# Side-chain replacements in a nanobody designed against a Rhizoctonia solani DRBM domain-containing protein

The target was a DRBM domain-containing protein from Rhizoctonia solani.

Target sequence: MSSTNTTTYRLNPGGDPDDRFDWSEAFETWQQRRRVHVNWTFNPVPASNNWSATVVLAGRTITGEGATKKKAKNNAVMNIERASILS

Starting nanobody, numbered sequentially: QVQLVQSGGGLVQAGGSLRLSCAASVRTFSDYDLGWYRQAPGKQRELVADIFTNNGTIYADSGKGRFTISRDNAKNTVYLQMNRLKPEDTAVYYCHAVNEYDPSDEAWGQGTQVTVSS

Backbone model:
Amino acid sequence: MSSTNTTTYRLNPGGDPDDRFDWSEAFETWQQRRRVHVNWTFNPVPASNNWSATVVLAGRTITGEGATKKKAKNNAVMNIERASILS
Amino acid sequence: QVQLVQSGGGLVQAGGSLRLSCAASVRTFSDYDLGWYRQAPGKQRELVADIFTNNGTIYADSGKGRFTISRDNAKNTVYLQMNRLKPEDTAVYYCHAVNEYDPSDEAWGQGTQVTVSS
Repeated sequence: MSSTNTTTYRLNPGGDPDDRFDWSEAFETWQQRRRVHVNWTFNPVPASNNWSATVVLAGRTITGEGATKKKAKNNAVMNIERASILS
Repeated sequence: QVQLVQSGGGLVQAGGSLRLSCAASVRTFSDYDLGWYRQAPGKQRELVADIFTNNGTIYADSGKGRFTISRDNAKNTVYLQMNRLKPEDTAVYYCHAVNEYDPSDEAWGQGTQVTVSS
């Protein structure tokens, strides 16, 4: 079923290196084009110095982890891209 | 080539819990994104949960707040803890692995039946 012709929007279609790509800006642009508003929640990860960033989108709850809230959010957006769930 | 072997399914009453396990036969388990999918009779396979190499997760709404995916890289194993099970969770559950650096290096587990009786 993964071979169906699903139209997937790519945040990083040029394949820029993850650490040089502005994931948050790309995701904001997608949100504006789709007229979508999301709310981010940040929580400390137990027994670590990391943050967890959480967003609910398209019937799913997505998280990312990072040493700062900004990094956690960017990692969550990268996970959205890797799951191919944007349209 | 990654290979996946599942365990932990079975019959349980509504409100009960099960933990599914999926062991991988690779040296580089930490390079794999992992997931759990399920398929009920007559339905398409659907995502239950993903866990990425960076420990980020995705959960489908159907199991929200009841299901937890986790990974243990030392044991080459991914888990799905399922709590407060409902008859609607009855399905064959499959684990999935894909190498983040080589999408052709992908595998599915053999499937395990979960049956939730009311």

All structures, and all gains, losses and neutral effects described here, were computed rather than measured.

## 1. N54T + T57F

In the binder's CDR2, N54 hydrogen-bonded to target N79, while T57 bonded to target T63 through both backbone and side chain. Replacing the two was predicted to diminish binding sharply. The complex could not be modelled reliably, so the loss could not be traced to either position.

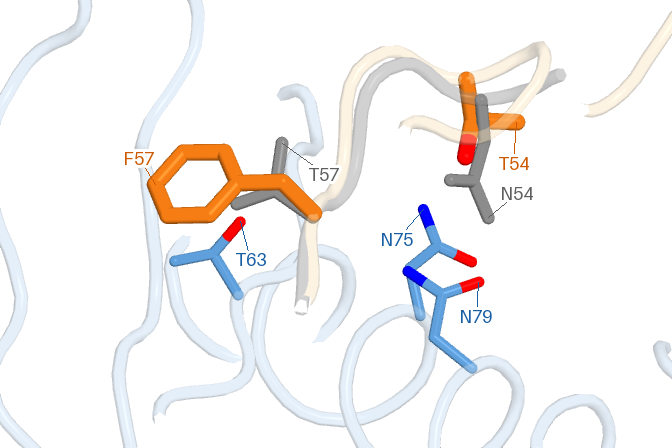
N54T + T57F near target T63, N75 and N79, with old side chains in gray, new ones in orange and target residues in blue, as in all close-ups. Throughout, dashed lines are the polar contacts of just the one model drawn; the text goes by what most predictions agree on, which may be fewer bonds.

## 2. T53Q + N54T + T57Y + E100Y

Binder T53 hydrogen-bonded to target R82, and E100 in CDR3 formed a salt bridge with it; N54 and T57 engaged target N79 and T63. Predicted affinity fell steeply. Q53 only grazed R82, T54 lost the N79 bond, and binder L47 left target R60. Y57 kept the backbone pairing, while Y100 lay against R82 and bonded to target D18. Weaker polar anchoring to the helix bearing N79 and R82 may have contributed.

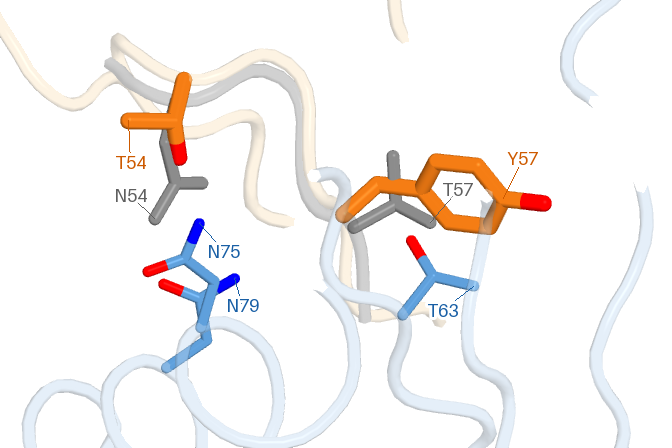
N54T and T57Y beside target T63, N75 and N79.

## 3. F52G + I58V + Y59K + E100L

Binder F52 rested against target N79 and R82, and I58 against R60 and I62. Y59 paired its backbone with target T61, and E100 formed its salt bridge with R82. The design was far inferior by the score and yielded no dependable binding geometry. Removing both an aromatic ring and an acid from around R82 was one plausible cause.

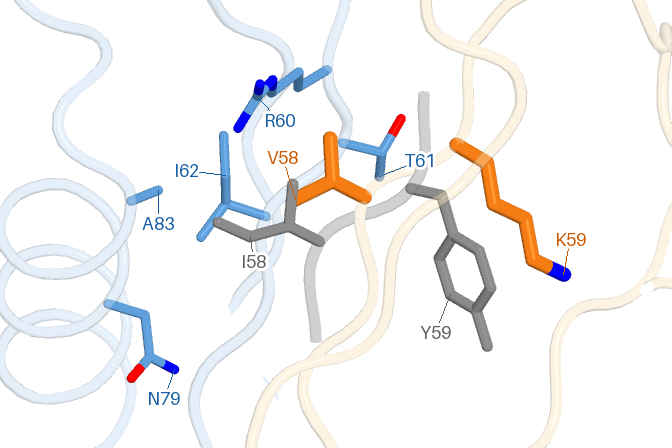
I58V and Y59K with target R60, T61, I62, N79 and A83.

## 4. T53S + N54S

Binder T53 and N54 hydrogen-bonded to target R82 and N79, respectively. A serine at each position was predicted to be strongly deleterious. Both bonds disappeared, leaving S53 in marginal contact with R82 and S54 with target E65. Serine is shorter than asparagine and may have failed to reach N79, perhaps unsettling the neighboring residue too.

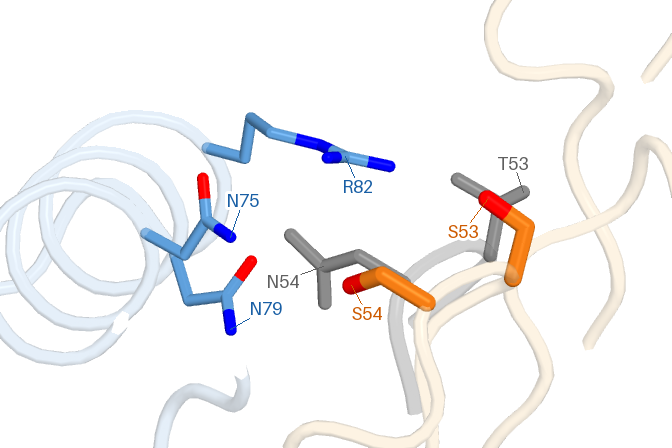
T53S and N54S near target N75, N79 and R82.

## 5. I58L

Binder I58 sat against R60 and I62 on a target strand. Leucine was predicted to boost binding, and this design became the parent sequence. L58 touched the same residues, so the contacts alone did not explain the gain. Moving the branch point one carbon farther from the backbone may have improved the fit to I62 and the aliphatic stem of R60.

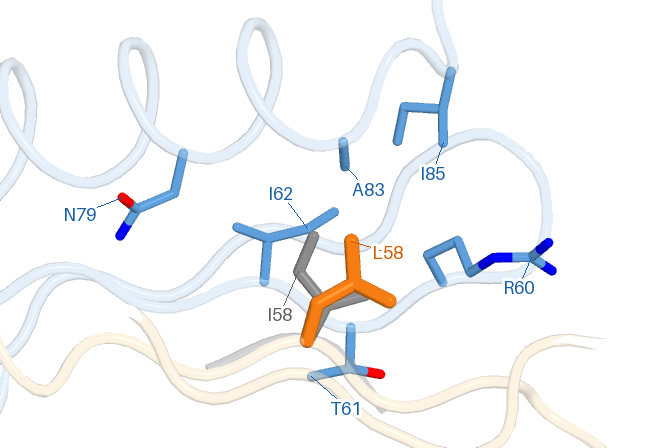
I58L among target R60, T61, I62, N79, A83 and I85.

## 6. F52P + Y59R

The ring of binder F52 contacted target N79 and R82, and the Y59 backbone bonded to target T61. These replacements were expected to hurt considerably, and no trustworthy complex emerged. Proline lacks the broad face of phenylalanine and restricts the backbone, either of which could have disturbed CDR2, although Y59R may also have contributed.

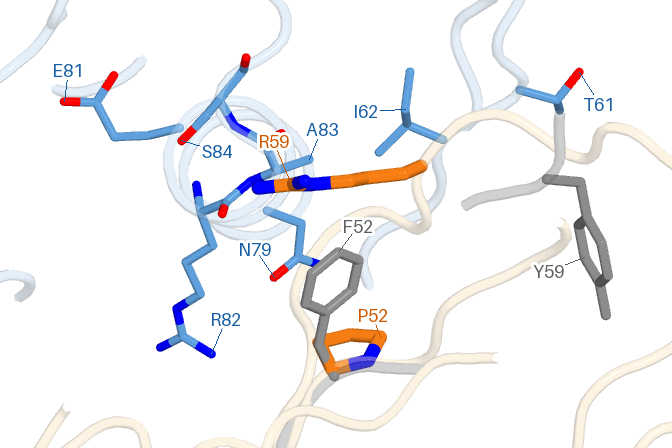
F52P + Y59R laid onto the parent's pose, with target T61, I62, N79 and R82 among the residues drawn.

## 7. F52Y + N54K

Binder F52 and N54 both met target N79, by packing and hydrogen bonding respectively, and F52 also touched R82. Predicted affinity dropped far below that of the parent sequence, and the binder's placement became uncertain. Tyrosine added only a hydroxyl, whereas lysine exchanged a short amide for a long cation, making N54K the likelier, though unproven, culprit.

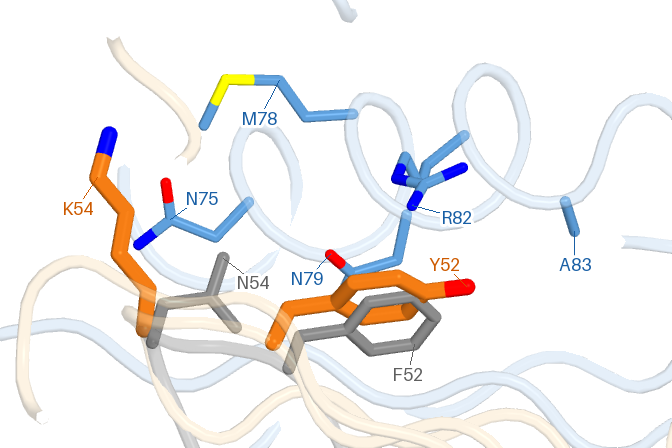
F52Y and N54K beside target N75, M78, N79, R82 and A83.

## 8. F52E + Y59Q

These replacements removed the binder's aromatic rings at F52, which lay on target N79 and R82, and Y59, whose backbone paired with target T61. The combination was predicted to be highly deleterious and gave no credible docking arrangement. Although glutamate can pair with arginine, its charge apparently did not make up for the lost rings.

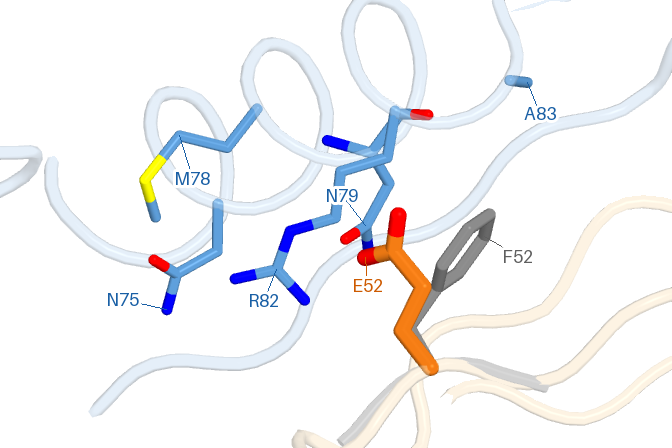
F52E laid onto the parent's pose, near target N75, M78, N79, R82 and A83.

## 9. T57K + E100Y

Binder T57 made backbone and side-chain hydrogen bonds with target T63, and E100 formed a salt bridge with target R82. The pair was predicted to be beneficial and was carried forward into the parent sequence.

K57 gave up the side-chain bond but kept the backbone bonds. Y100 leaned on R82 and hydrogen-bonded to target D18, and binder N55 gained a hydrogen bond to target E65. These contacts may have outweighed those lost, but neither replacement could be credited alone. E100Y had also appeared in design 2, where other changes may have masked its effect.

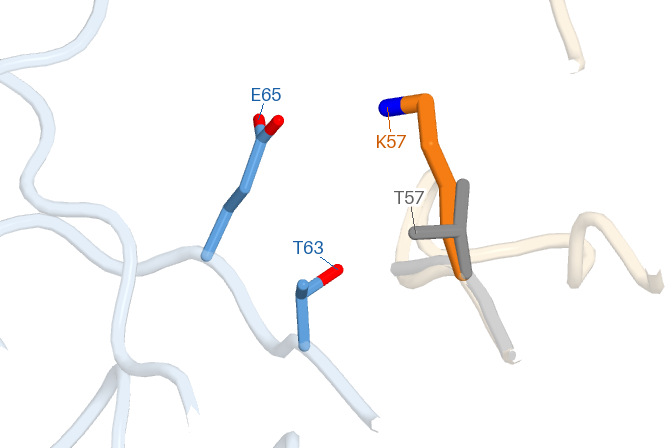
T57K with target T63 and E65.

## 10. D33E + Y100G

D33 in the binder's CDR1 formed a salt bridge with target R82, while Y100 contacted R82 and D18. The replacements were predicted to be roughly neutral, and the parent sequence was retained. E33 preserved the salt bridge, G100 scarcely reached R82, and binder D61 lost its packing against target G59. The tyrosine therefore seemed dispensable, unless the longer acid compensated for its removal.

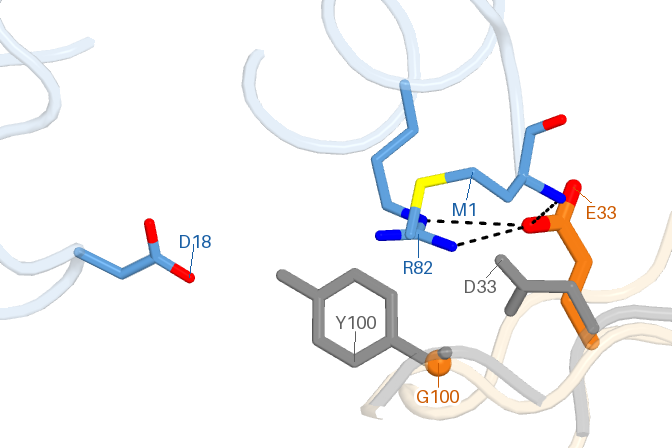
D33E and Y100G near target M1, D18 and R82.

## 11. D33K + F52E + G56T + K57N

Binder D33 and F52 both engaged target R82, G56 lightly brushed target T63, G64 and N79, and the K57 backbone bonded to T63. This design was predicted to diminish binding severely, and no reliable complex was obtained. Charge reversal at position 33 probably repelled R82, while loss of the ring or crowding at position 56 could have added to the damage.

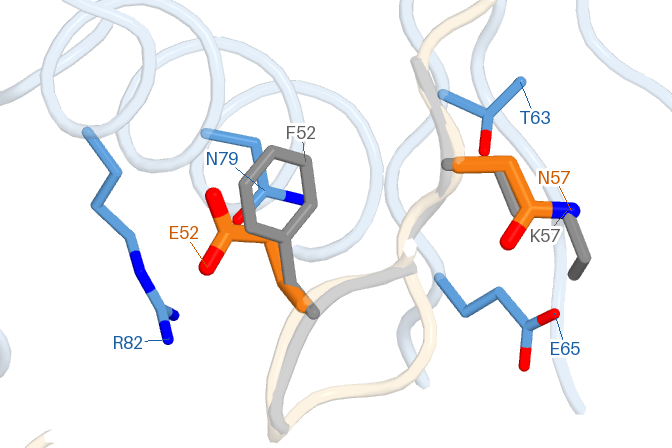
F52E and K57N laid onto the parent's pose, with target T63, E65, N79 and R82.

## 12. D31K + D33N + L58I + V98N

Binder D31 and V98 had no persistent target contacts; D33 paired with target R82, and L58 lay against target R60 and I62. By the score, the design was markedly inferior to the parent sequence. N33 no longer engaged the target, K31 and N98 remained free of it, and binder Y100 lost its bond to target D18. I58 kept its contacts but reversed the favorable replacement of design 5. That reversal and the missing salt bridge probably both mattered.

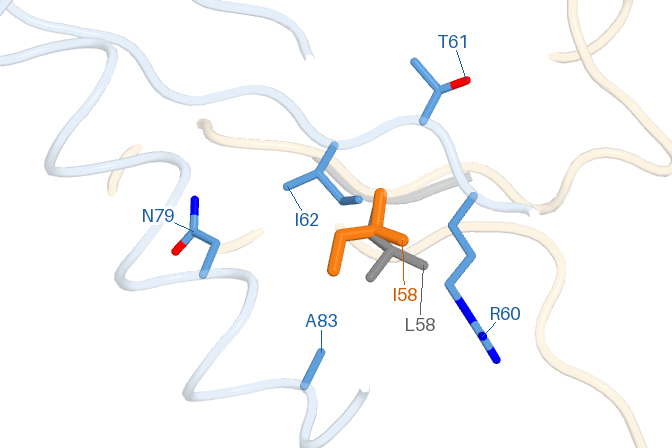
L58I among target R60, T61, I62, N79 and A83.

## 13. F52Y + T53V + N55F + Y59F

In the binder, F52 contacted target N79 and R82, T53 hydrogen-bonded to R82, N55 to E65, and the Y59 backbone to T61. Predicted affinity fell by a wide margin. Y52 and F59 preserved their predecessors' contacts, but V53 disengaged and F55 only skimmed E65. Neither of these nonpolar side chains can hydrogen-bond to a charged partner, which suggested that the loss arose there.

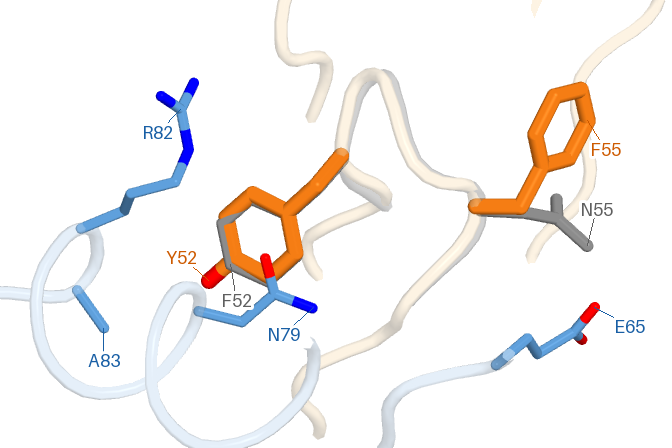
F52Y and N55F with target E65, N79, R82 and A83.

## 14. N55G + L58W

Binder N55 touched and hydrogen-bonded to target E65, and L58 fitted against target R60 and I62. The changes were expected to hurt greatly, and the binder had no well-defined position on the target. Glycine removed the bonding amide, and tryptophan may have been too bulky for a site that had accommodated leucine and isoleucine.

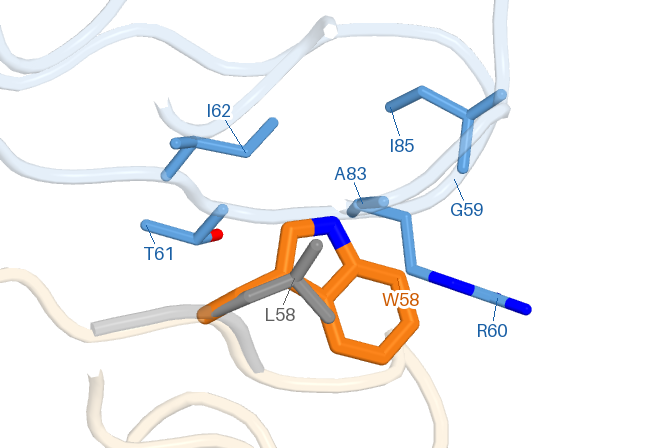
L58W laid onto the parent's pose, with target G59, R60, T61, I62, A83 and I85.

## 15. L34M + T53S + Y101R + E106K

Binder T53 hydrogen-bonded to target R82, whereas L34 in CDR1 and Y101 and E106 in CDR3 made no lasting target contact. Predicted affinity rose, and the design became the parent sequence.

S53 kept the R82 bond, unlike in design 4, suggesting that serine sufficed when binder N54 was intact. M34, R101 and K106 stayed off the target, and binder Y100 lost its bond to target D18. The contacts did not account for the gain, which might have reflected loop conformation or added positive charge.

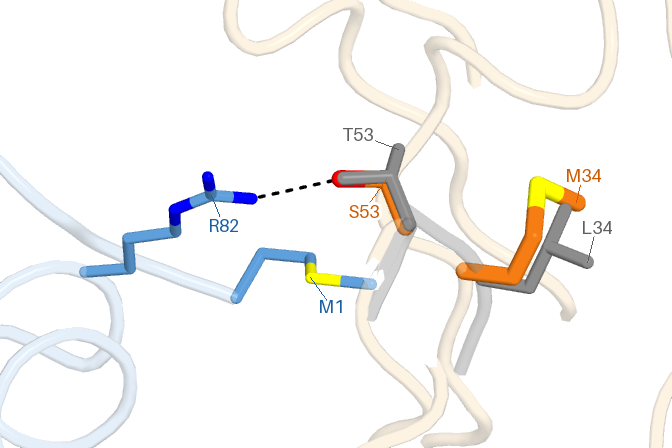
T53S and L34M with target M1 and R82.

## 16. M34V + N54D + G56K + H96F

Binder M34 had no stable target contact, N54 bonded to target N79, G56 lay close to target T63, G64 and N79, and H96 rested on target M1. The set was predicted to be strongly deleterious, with no convincing model of the complex. Aspartate lacks the hydrogen-bond donor of asparagine, and lysine may have crowded the space left by glycine, but the causes could not be separated.

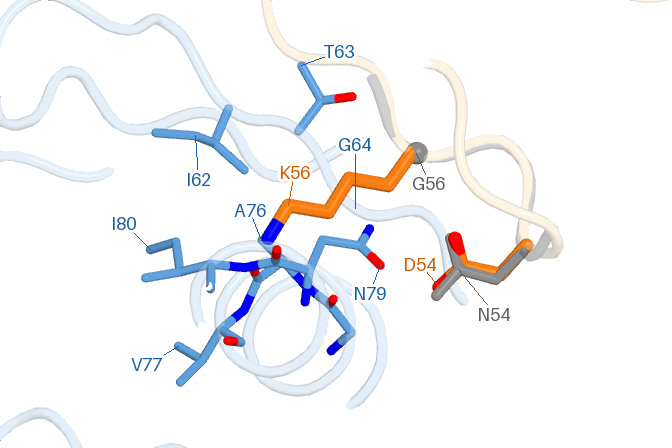
N54D and G56K laid onto the parent's pose, with target T63, G64, N75 and N79 among the residues drawn.

## Best design and target preferences

Design 15 was the best overall. It carried L34M + T53S + T57K + I58L + E100Y + Y101R + E106K, was far superior to the starting nanobody by the score, and had a confidently predicted interface.

Final sequence: QVQLVQSGGGLVQAGGSLRLSCAASVRTFSDYDMGWYRQAPGKQRELVADIFSNNGKLYADSGKGRFTISRDNAKNTVYLQMNRLKPEDTAVYYCHAVNYRDPSDKAWGQGTQVTVSS

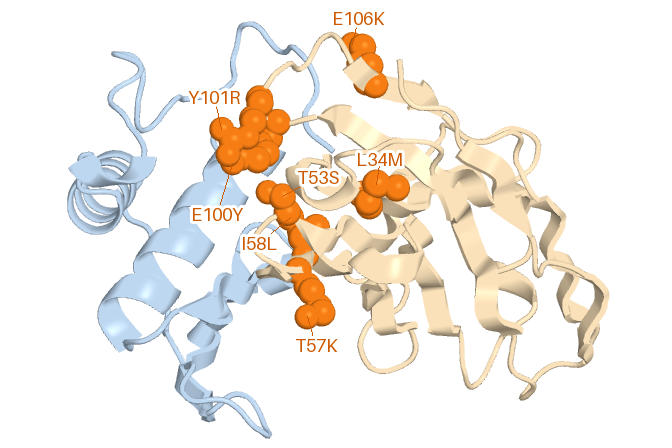
The whole final complex, with the target in pale blue, the binder in pale orange and side chains that differ from the start as orange spheres.

The predictions favored a binder that paired with the target's strand and also gripped its helix. Along the strand and preceding loop, the backbones of binder K57, Y59 and D61 bonded to target T63, T61 and G59. Binder L47 covered target R60, and N55 offered an amide to target E65. Leucine was preferred to isoleucine at binder position 58, the only preference established by a single replacement.

At the helix, the predictions favored surrounding target R82 with an acid at binder position 33, phenylalanine at 52 and a small hydroxyl-bearing side chain at 53, while binder N54 bonded to target N79. Binder position 100 appeared more tolerant, and its bond to target D18 was not needed.

Changes to avoid, according to the predictions, included removing the negative charge at binder position 33, replacing F52, N54 or Y59, making 53 or 55 nonpolar, and adding bulk at 56 or 58. Each occurred only alongside other replacements, so these cautions remained inferences.